# Learning an Interface by Replacement: A Minibinder on a Halobacterial Cyclase-Family Protein

The target is a member of the polyketide cyclase / dehydrase and lipid transport family from Halobacteria, and the sequence used may be one domain of it. The binder is a minibinder of 88 residues. All structures and all binding outcomes here come from computation; nothing has been measured.

Target sequence: MHNVSVEKVISVPAKHVWTALDEFGHVSEYNPHVATSKIIDGPETGVGATRECVFEDGDRIEEEIIEYSPESNYTVEFIDVGSMPLKRNRVQISVEERGDATAVTMAATFKPKYGFFGTVMAKLMMESRFRKTFEEVLDGLEAYVIADREGNTERV

Starting design: MSRLTEEEREEARRYRKRIPRRLERLGKEVKARYSDPEELEEAFAEALIAFYEEVKREVREAAARNPDNKVLRVLARHDVLFGPALPN

Predicted starting complex, target first:
Amino acid sequence: MHNVSVEKVISVPAKHVWTALDEFGHVSEYNPHVATSKIIDGPETGVGATRECVFEDGDRIEEEIIEYSPESNYTVEFIDVGSMPLKRNRVQISVEERGDATAVTMAATFKPKYGFFGTVMAKLMMESRFRKTFEEVLDGLEAYVIADREGNTERV
Amino acid sequence: MSRLTEEEREEARRYRKRIPRRLERLGKEVKARYSDPEELEEAFAEALIAFYEEVKREVREAAARNPDNKVLRVLARHDVLFGPALPN
Repeated sequence: MHNVSVEKVISVPAKHVWTALDEFGHVSEYNPHVATSKIIDGPETGVGATRECVFEDGDRIEEEIIEYSPESNYTVEFIDVGSMPLKRNRVQISVEERGDATAVTMAATFKPKYGFFGTVMAKLMMESRFRKTFEEVLDGLEAYVIADREGNTERV
Repeated sequence: MSRLTEEEREEARRYRKRIPRRLERLGKEVKARYSDPEELEEAFAEALIAFYEEVKREVREAAARNPDNKVLRVLARHDVLFGPALPN
């Protein structure tokens, strides 16, 4: 098993960040790599919520929330890894208040395909790719929640 | 920013599906050539780097030869071996 963790402090209150993350079927709104997303089984959010994500490069995955703590964190597990060289993948995304800002953490636990070849691949290439991808997702999340907050502020 | 249609995404997906077979075959071929664990680890690392660069070059060269091909342009900009890793 391999672990990767990335944290970003987003200058938006935790409740606003959580609201975006809690819209589980709408991940395409902030993940720059996801072309489309939708709920395909279970509830819209919480344990059992299952989404399909189709990436800009054509790959497709299915993933399910397996652990859920409202306004705090949830863990997503791949049901269908698409064409990725993964046997298992779990990502916990969590929010924590930091004054008027939010620390958002993405923590993956994954197992590569191909035995020892896969172990070398994971250490050499995959861990750094996960980290870069998580940074890009968190940058997209930040841009999204800032824009969404500005729109909602106009309604107040 | 150029977005692919559903049909174009399916074409991209077919392209990407060929890579896992090549990667698996590479691992088996290297494993068959070495028995010492330290030599095997180094050989895997070298083979992975070379394969990753080869795949990137193949896609970039195909896109350059076909500049109007939107699918190839998208594939050239993405990591076709590992993909975008994870949505969330």

The starting design sits on the target in three parts. Its first helix lies along target residues D57, G58 and D59, where binder R16 forms salt bridges with both aspartates, and continues to Y114 and F117, met by binder L23. Its second helix places F44, L48, I49 and Y52 over a greasy helical patch: F116, F117, V120, M121, L124 and M125. Its C-terminal tail, from F82 to N88, threads between target M126, R129 and F130 on one side and strand residues such as F78, V91 and I93 on the other.

Each mutant below carries two replacements and is compared with the current lead, the best design found up to that point. The starting design is the first lead.

## 1. Mutant F44L, N88F

The replacements are F to L at position 44, in helix 2, and N to F at position 88, the last residue of the tail. This mutant is predicted to bind worse, so the current lead stays. L44 still touches F116, F117 and V120. N88 had used its backbone to bond Y30 and its side chain to bond R51 and Y74; F88 instead lies among V27, Y30, V91, I93, M106 and V137, with a backbone hydrogen bond to R51. The lost side-chain hydrogen bonds may matter, but the new greasy contacts are many, and the contacts alone do not settle the result.

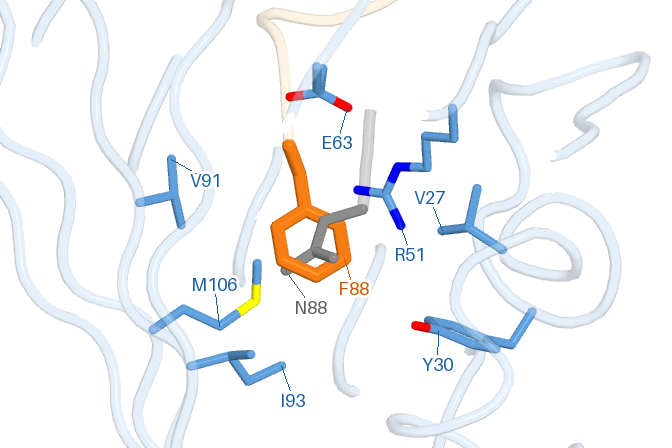
Binder N88 (gray) and its replacement F88 (orange) beside target residues V27, Y30, R51, E63, V91, I93 and M106 (blue). Throughout, dashed lines are the polar contacts of just the one model drawn; the text follows the consensus of the predictions, so the two can differ.

## 2. Mutant L26F, L81I

L becomes F at position 26, in helix 1, and L becomes I at position 81, in the loop before the tail. Computed binding goes down by a large margin, and the lead is kept. In the lead, L26 rests on target F117, while L81 only grazes P85. The model finds no placement of this mutant it can trust, so there are no new contacts to compare. Phenylalanine is bulkier than leucine and may crowd the helix near F117, though the pair cannot be separated.

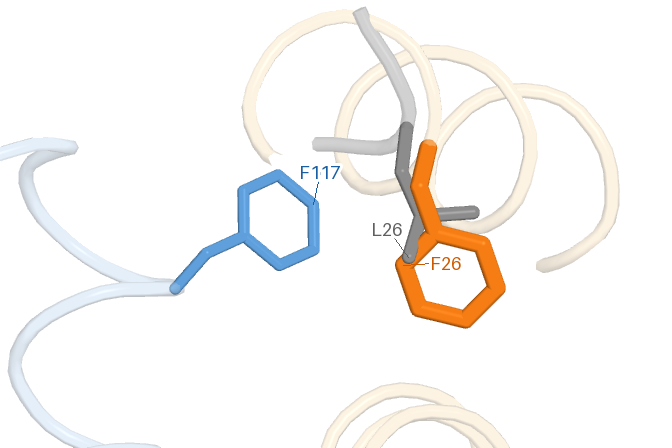
The L26F replacement near target residue F117.

## 3. Mutant L4V, R9L

Here L gives way to V at position 4, near the N-terminus, and R to L at position 9, in helix 1. Predicted binding is essentially unchanged, and the lead remains in place. L4 had only a marginal contact with E56, which V4 does not hold steadily. R9 had lain against G58, and L9 touches it only lightly. Elsewhere, binder R13 loses its side-chain hydrogen bond to the backbone of G58, while V71 and V74 gain contacts with D57 and E56. These small gains and losses perhaps cancel.

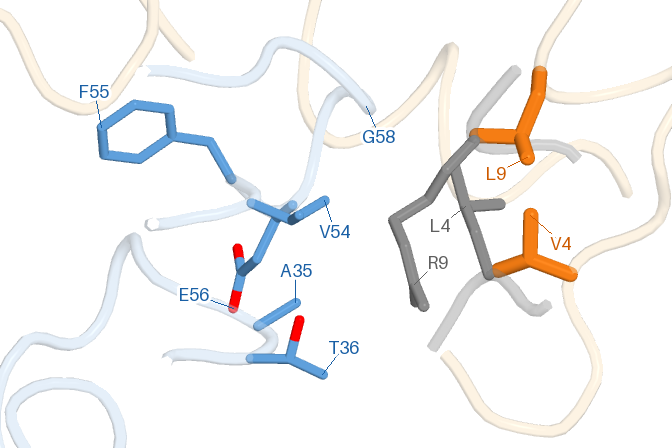
The R9L and L4V replacements with target residues A35, T36, V54, F55, E56 and G58.

## 4. Mutant G27M, F44M

Position 27, in helix 1, changes from G to M, and position 44, in helix 2, from F to M. The mutant is predicted to weaken binding greatly; the lead does not change. G27 sits close to F117 with little contact, and F44 covers F116, F117 and V120. No reliable pose emerges for the pair. Methionine adds a long side chain where glycine had none, so crowding near F117 is a reasonable suspicion, but not one this mutant can isolate.

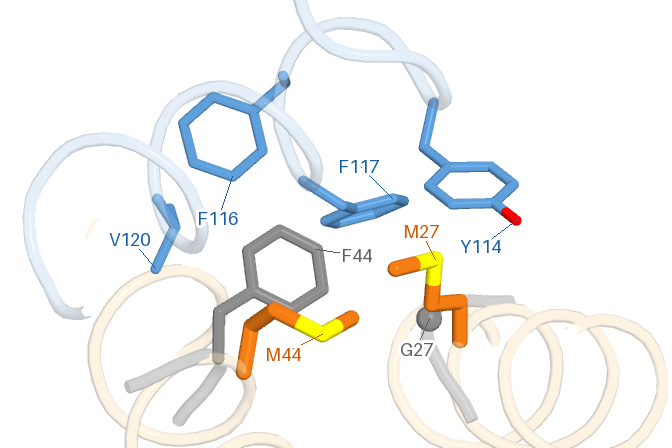
The F44M and G27M replacements with target residues Y114, F116, F117 and V120.

## 5. Mutant E41L, A85V

The replacements are E to L at position 41, in helix 2, and A to V at position 85, in the tail. Computed binding stays about level, so the lead is retained. E41 had rested on F116; L41 shifts to V120. A85 had touched F130, and V85 reaches F78 and M84 as well, with a backbone hydrogen bond to T133. Against this, L48 loses M125 and L86 loses F78. The extra greasy contact is probably offset by those losses.

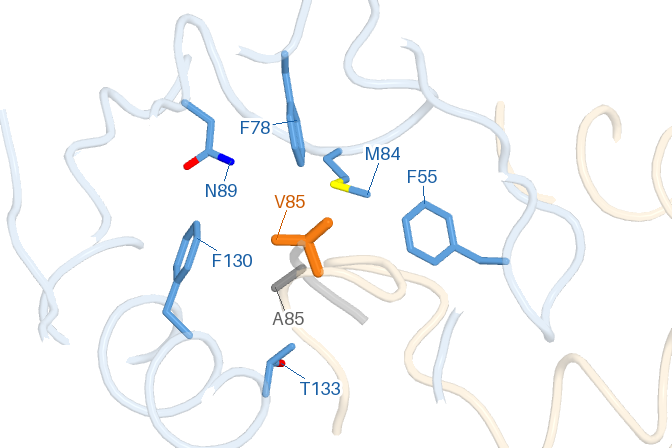
The A85V replacement with target residues F55, F78, M84, N89, F130 and T133.

## 6. Mutant E41D, P84N

At position 41, E becomes D; at position 84, in the tail, P becomes N. This mutant is predicted to bind far worse, and the lead carries on. E41 lies against F116, and P84 against H33 and F55. The model cannot place the mutant with confidence. Asparagine is polar where proline offered a nonpolar surface to F55, which may be part of the cost, although E41D could also contribute.

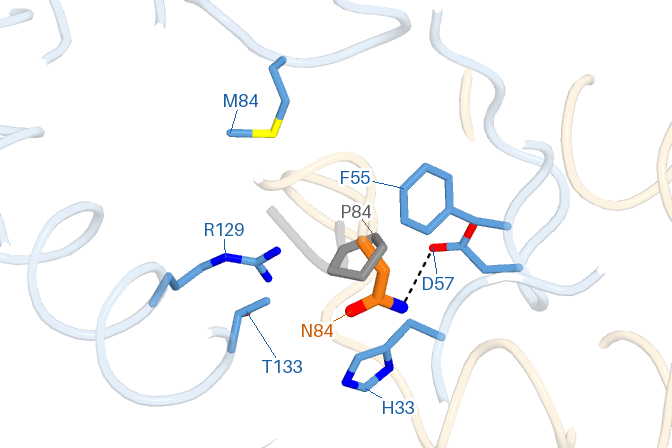
The P84N replacement with target residues H33, F55, D57, M84, R129 and T133.

## 7. Mutant A12D, A45H

A is replaced by D at position 12, in helix 1, and by H at position 45, in helix 2. Computed binding falls sharply, leaving the lead as it was. A12 is just within reach of D57 and G58, and A45 of V120 and L124. No dependable pose is found. A likely contributor is charge: D12 would bring a negative side chain towards D57, which is also negative.

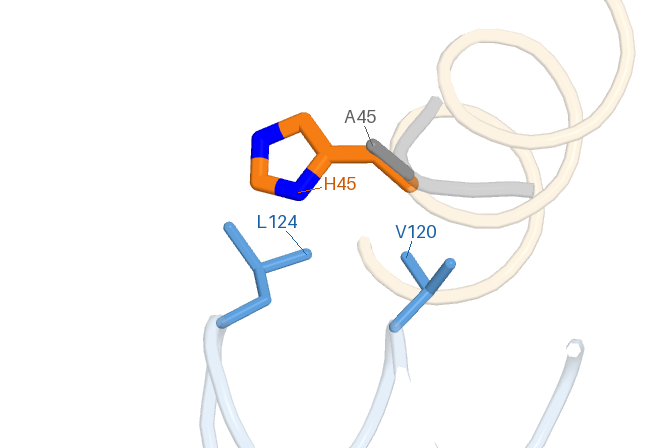
The A45H replacement, laid onto the earlier pose, with target residues V120 and L124.

## 8. Mutant F44M, L86V

F becomes M at position 44, and L becomes V at position 86, in the tail. The mutant is predicted to weaken binding, and the lead holds. M44 keeps all three of its predecessor's contacts: F116, F117 and V120. L86 had touched F78, N89, V91, F130 and F134; V86 keeps F130 and F134, adds T133 and loses the strand residues. Valine's smaller side chain probably fills this site less well, though F44M may share in the result.

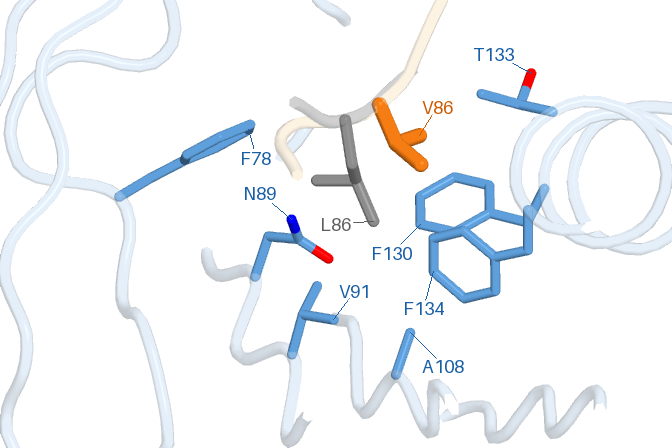
The L86V replacement with target residues F78, N89, V91, A108, F130, T133 and F134.

## 9. Mutant Y52I, F82H

The replacements are Y to I at position 52, near the end of helix 2, and F to H at position 82, where the tail begins. Predicted binding is far weaker, so the lead is unchanged. Y52 touches M125 and hydrogen-bonds R129; F82 lies across P85, M121, M125, M126 and R129. The mutant yields no trustworthy pose. Isoleucine cannot hydrogen-bond R129 through its side chain, and histidine is more polar than phenylalanine, so either replacement could be costly.

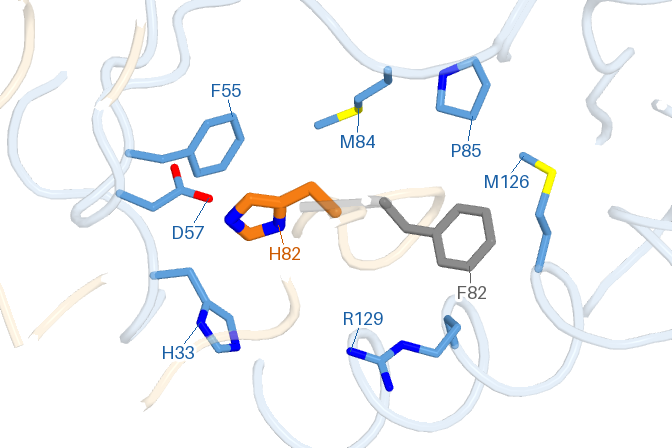
The F82H replacement, laid onto the earlier pose, with target residues H33, F55, D57, M84, P85, M126 and R129.

## 10. Mutant P20D, F44Y

P changes to D at position 20, in helix 1, and F to Y at position 44. This mutant is predicted to bind much worse, and the lead is kept. P20 makes a backbone hydrogen bond to Y114, and F44 covers F116, F117 and V120. The model gives no pose worth reading. Tyrosine brings a polar hydroxyl to a greasy patch and aspartate brings a charge; which one matters is unresolved.

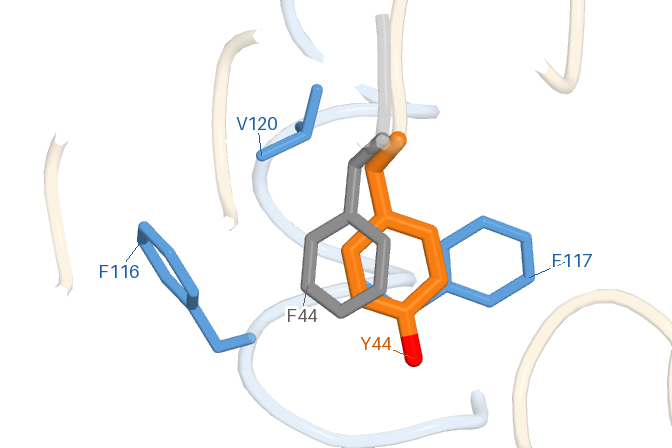
The F44Y replacement, laid onto the earlier pose, with target residues F116, F117 and V120.

## 11. Mutant L40F, A85K

Position 40, in helix 2, goes from L to F, and position 85 from A to K. Computed binding drops steeply; the lead stands. L40 lies at the edge of F116, and A85 sits on F130. Again no confident placement results. Lysine puts a charge beside the aromatic, nonpolar F130, a plausible penalty, but L40F changes at the same time.

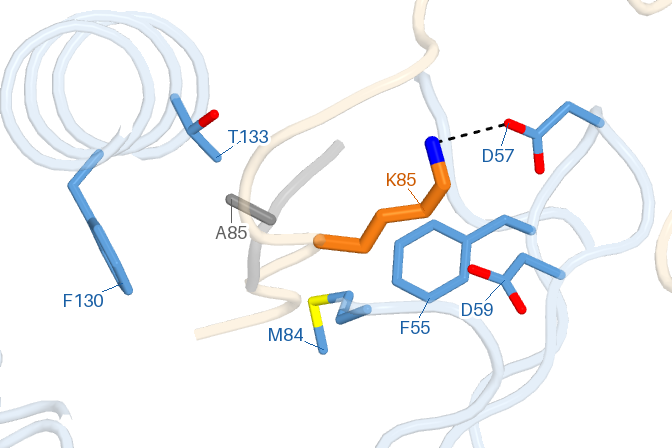
The A85K replacement with target residues F55, D57, D59, M84, F130 and T133.

## 12. Mutant P37K, L48K

Both replacements introduce K: for P at position 37, at the start of helix 2, and for L at position 48, in its middle. The mutant is predicted to weaken binding severely, and the lead remains. P37 is marginal, near F116, but L48 is buried among F117, V120, M121 and M125. The model does not settle on a pose. A charged lysine is poorly suited to so oily a setting, which probably accounts for much of the loss.

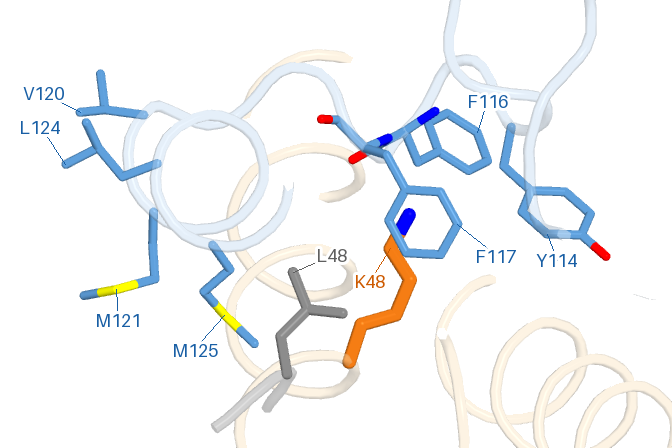
The L48K replacement with target residues Y114, F116, F117, V120, M121, L124 and M125.

## 13. Mutant R9A, L86F

R gives way to A at position 9, and L to F at position 86. This mutant is predicted to bind better and becomes the current lead. A9 still touches G58. F86 leaves the strand residues and settles against M126, R129 and F130. Nearby, R3 gains A35 and R13 gains D59, while R16 no longer rests on D57. The aromatic ring of F86 may suit its place beside F130 and M126, but R9A cannot be excluded as a contributor.

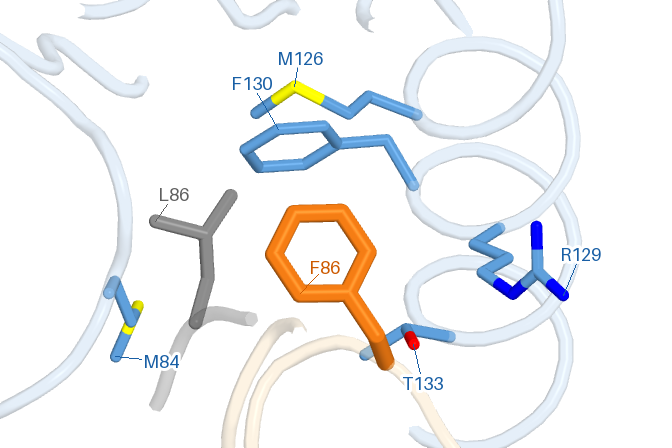
The L86F replacement with target residues M84, M126, R129, F130 and T133.

## 14. Mutant F82W, P84Y

Built on the new lead, this mutant replaces F with W at position 82 and P with Y at position 84. Computed binding goes down a great deal, so the lead from mutant 13 stays. There, F82 spans P85, M121, M125, M126 and R129, and P84 touches F55, D59 and M84. No credible pose is returned. Both new side chains are larger than the old, and the tail may lack room for them.

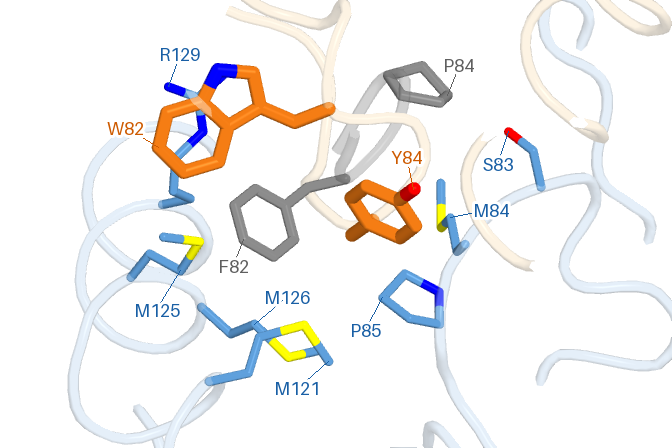
The F82W and P84Y replacements with target residues S83, M84, P85, M121, M125, M126 and R129.

## 15. Mutant G27A, Y52E

G becomes A at position 27, and Y becomes E at position 52. The pair is predicted to strengthen binding, and this mutant is the new current lead. A27 now makes a proper contact with F117. E52 keeps M125 and exchanges the hydrogen bond to R129 for a salt bridge. Opposite charges offer a simple explanation, though G27A may also help. One blemish appears: binder K56 now lies near R129, which has the same charge.

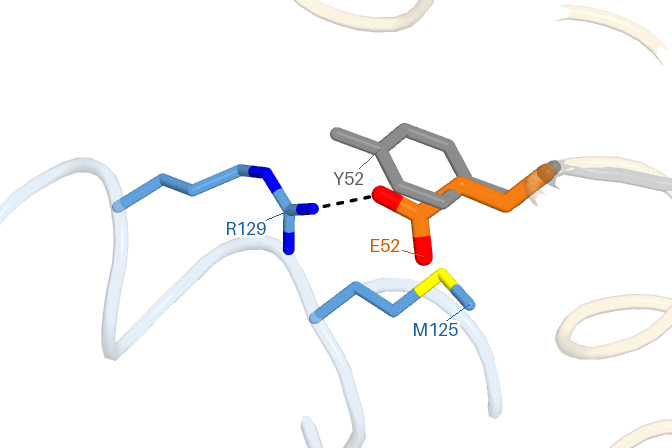
The Y52E replacement with target residues M125 and R129.

## 16. Mutant P20H, F44S

The replacements are P to H at position 20 and F to S at position 44. Computed binding goes up again, and this mutant takes over as the lead. H20 keeps the backbone hydrogen bond to Y114, adds a side-chain hydrogen bond to the backbone of S83, and touches M84. S44 gives up F116 but holds F117 and V120. The added polar contact of H20 may explain the gain; the contacts do not show whether the smaller S44 helps or is merely tolerated.

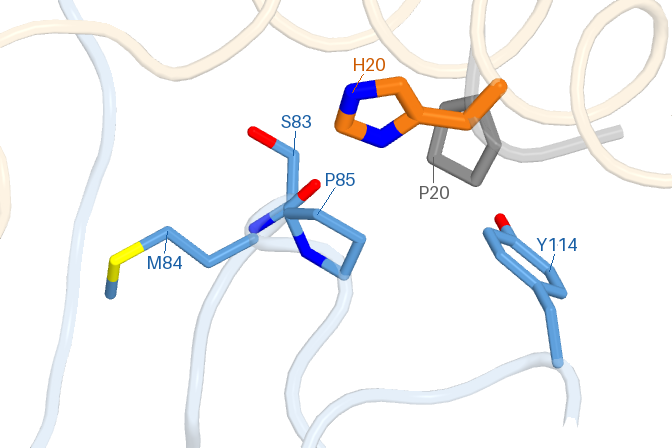
The P20H replacement with target residues S83, M84, P85 and Y114.

## The final design

The best design overall is mutant 16, which combines R9A, P20H, G27A, F44S, Y52E and L86F. It is predicted to bind far better than the starting design, with a confidently modelled interface.

Final design: MSRLTEEEAEEARRYRKRIHRRLERLAKEVKARYSDPEELEEASAEALIAFEEEVKREVREAAARNPDNKVLRVLARHDVLFGPAFPN

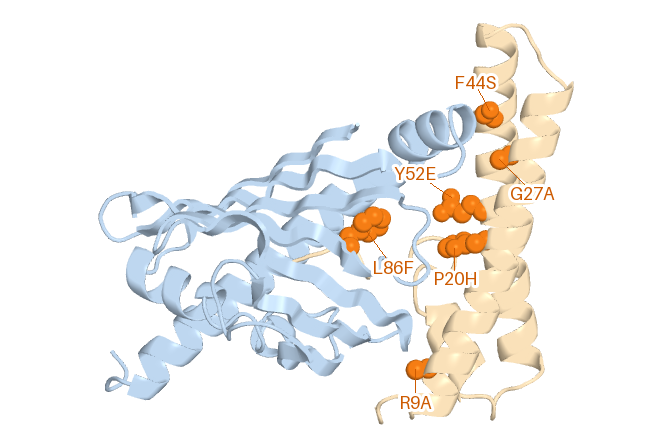
The whole final complex, with the target in pale blue, the binder in pale orange, and the side chains that differ from the start as orange spheres.

## What this target wants from a binder

The predictions favor a greasy centre with well-placed charges around it. In helix 2, L48 sits over F117, V120, M121 and M125, and a nonpolar side chain looks right there; lysine fared very badly, albeit alongside P37K. Position 44 is less demanding than its surroundings suggest: leucine, methionine and tyrosine all appeared in losing pairs, yet serine is part of the best design.

At position 52, the predictions favor an acid that can pair with target R129, a residue also met by binder D79. Around target D57 and D59, binder R13 and R16 supply fitting positive charge, and adding an acid nearby, as A12D did, is best avoided. Position 9 seems undemanding, since leucine left binding level and alanine sat in a winning pair.

In the tail, F82 is best left alone: histidine and tryptophan both came with large predicted losses. P84 follows the same pattern with asparagine and tyrosine. Position 86 favors a large nonpolar side chain, with phenylalanine in a winning pair and valine in a losing one. Position 85 accepts alanine or valine, but lysine looks risky.

In helix 1, position 20 favors histidine over aspartate, and position 27 favors small alanine over long methionine. Because every mutant paired two replacements, these remain leanings for single positions, to be tested one at a time.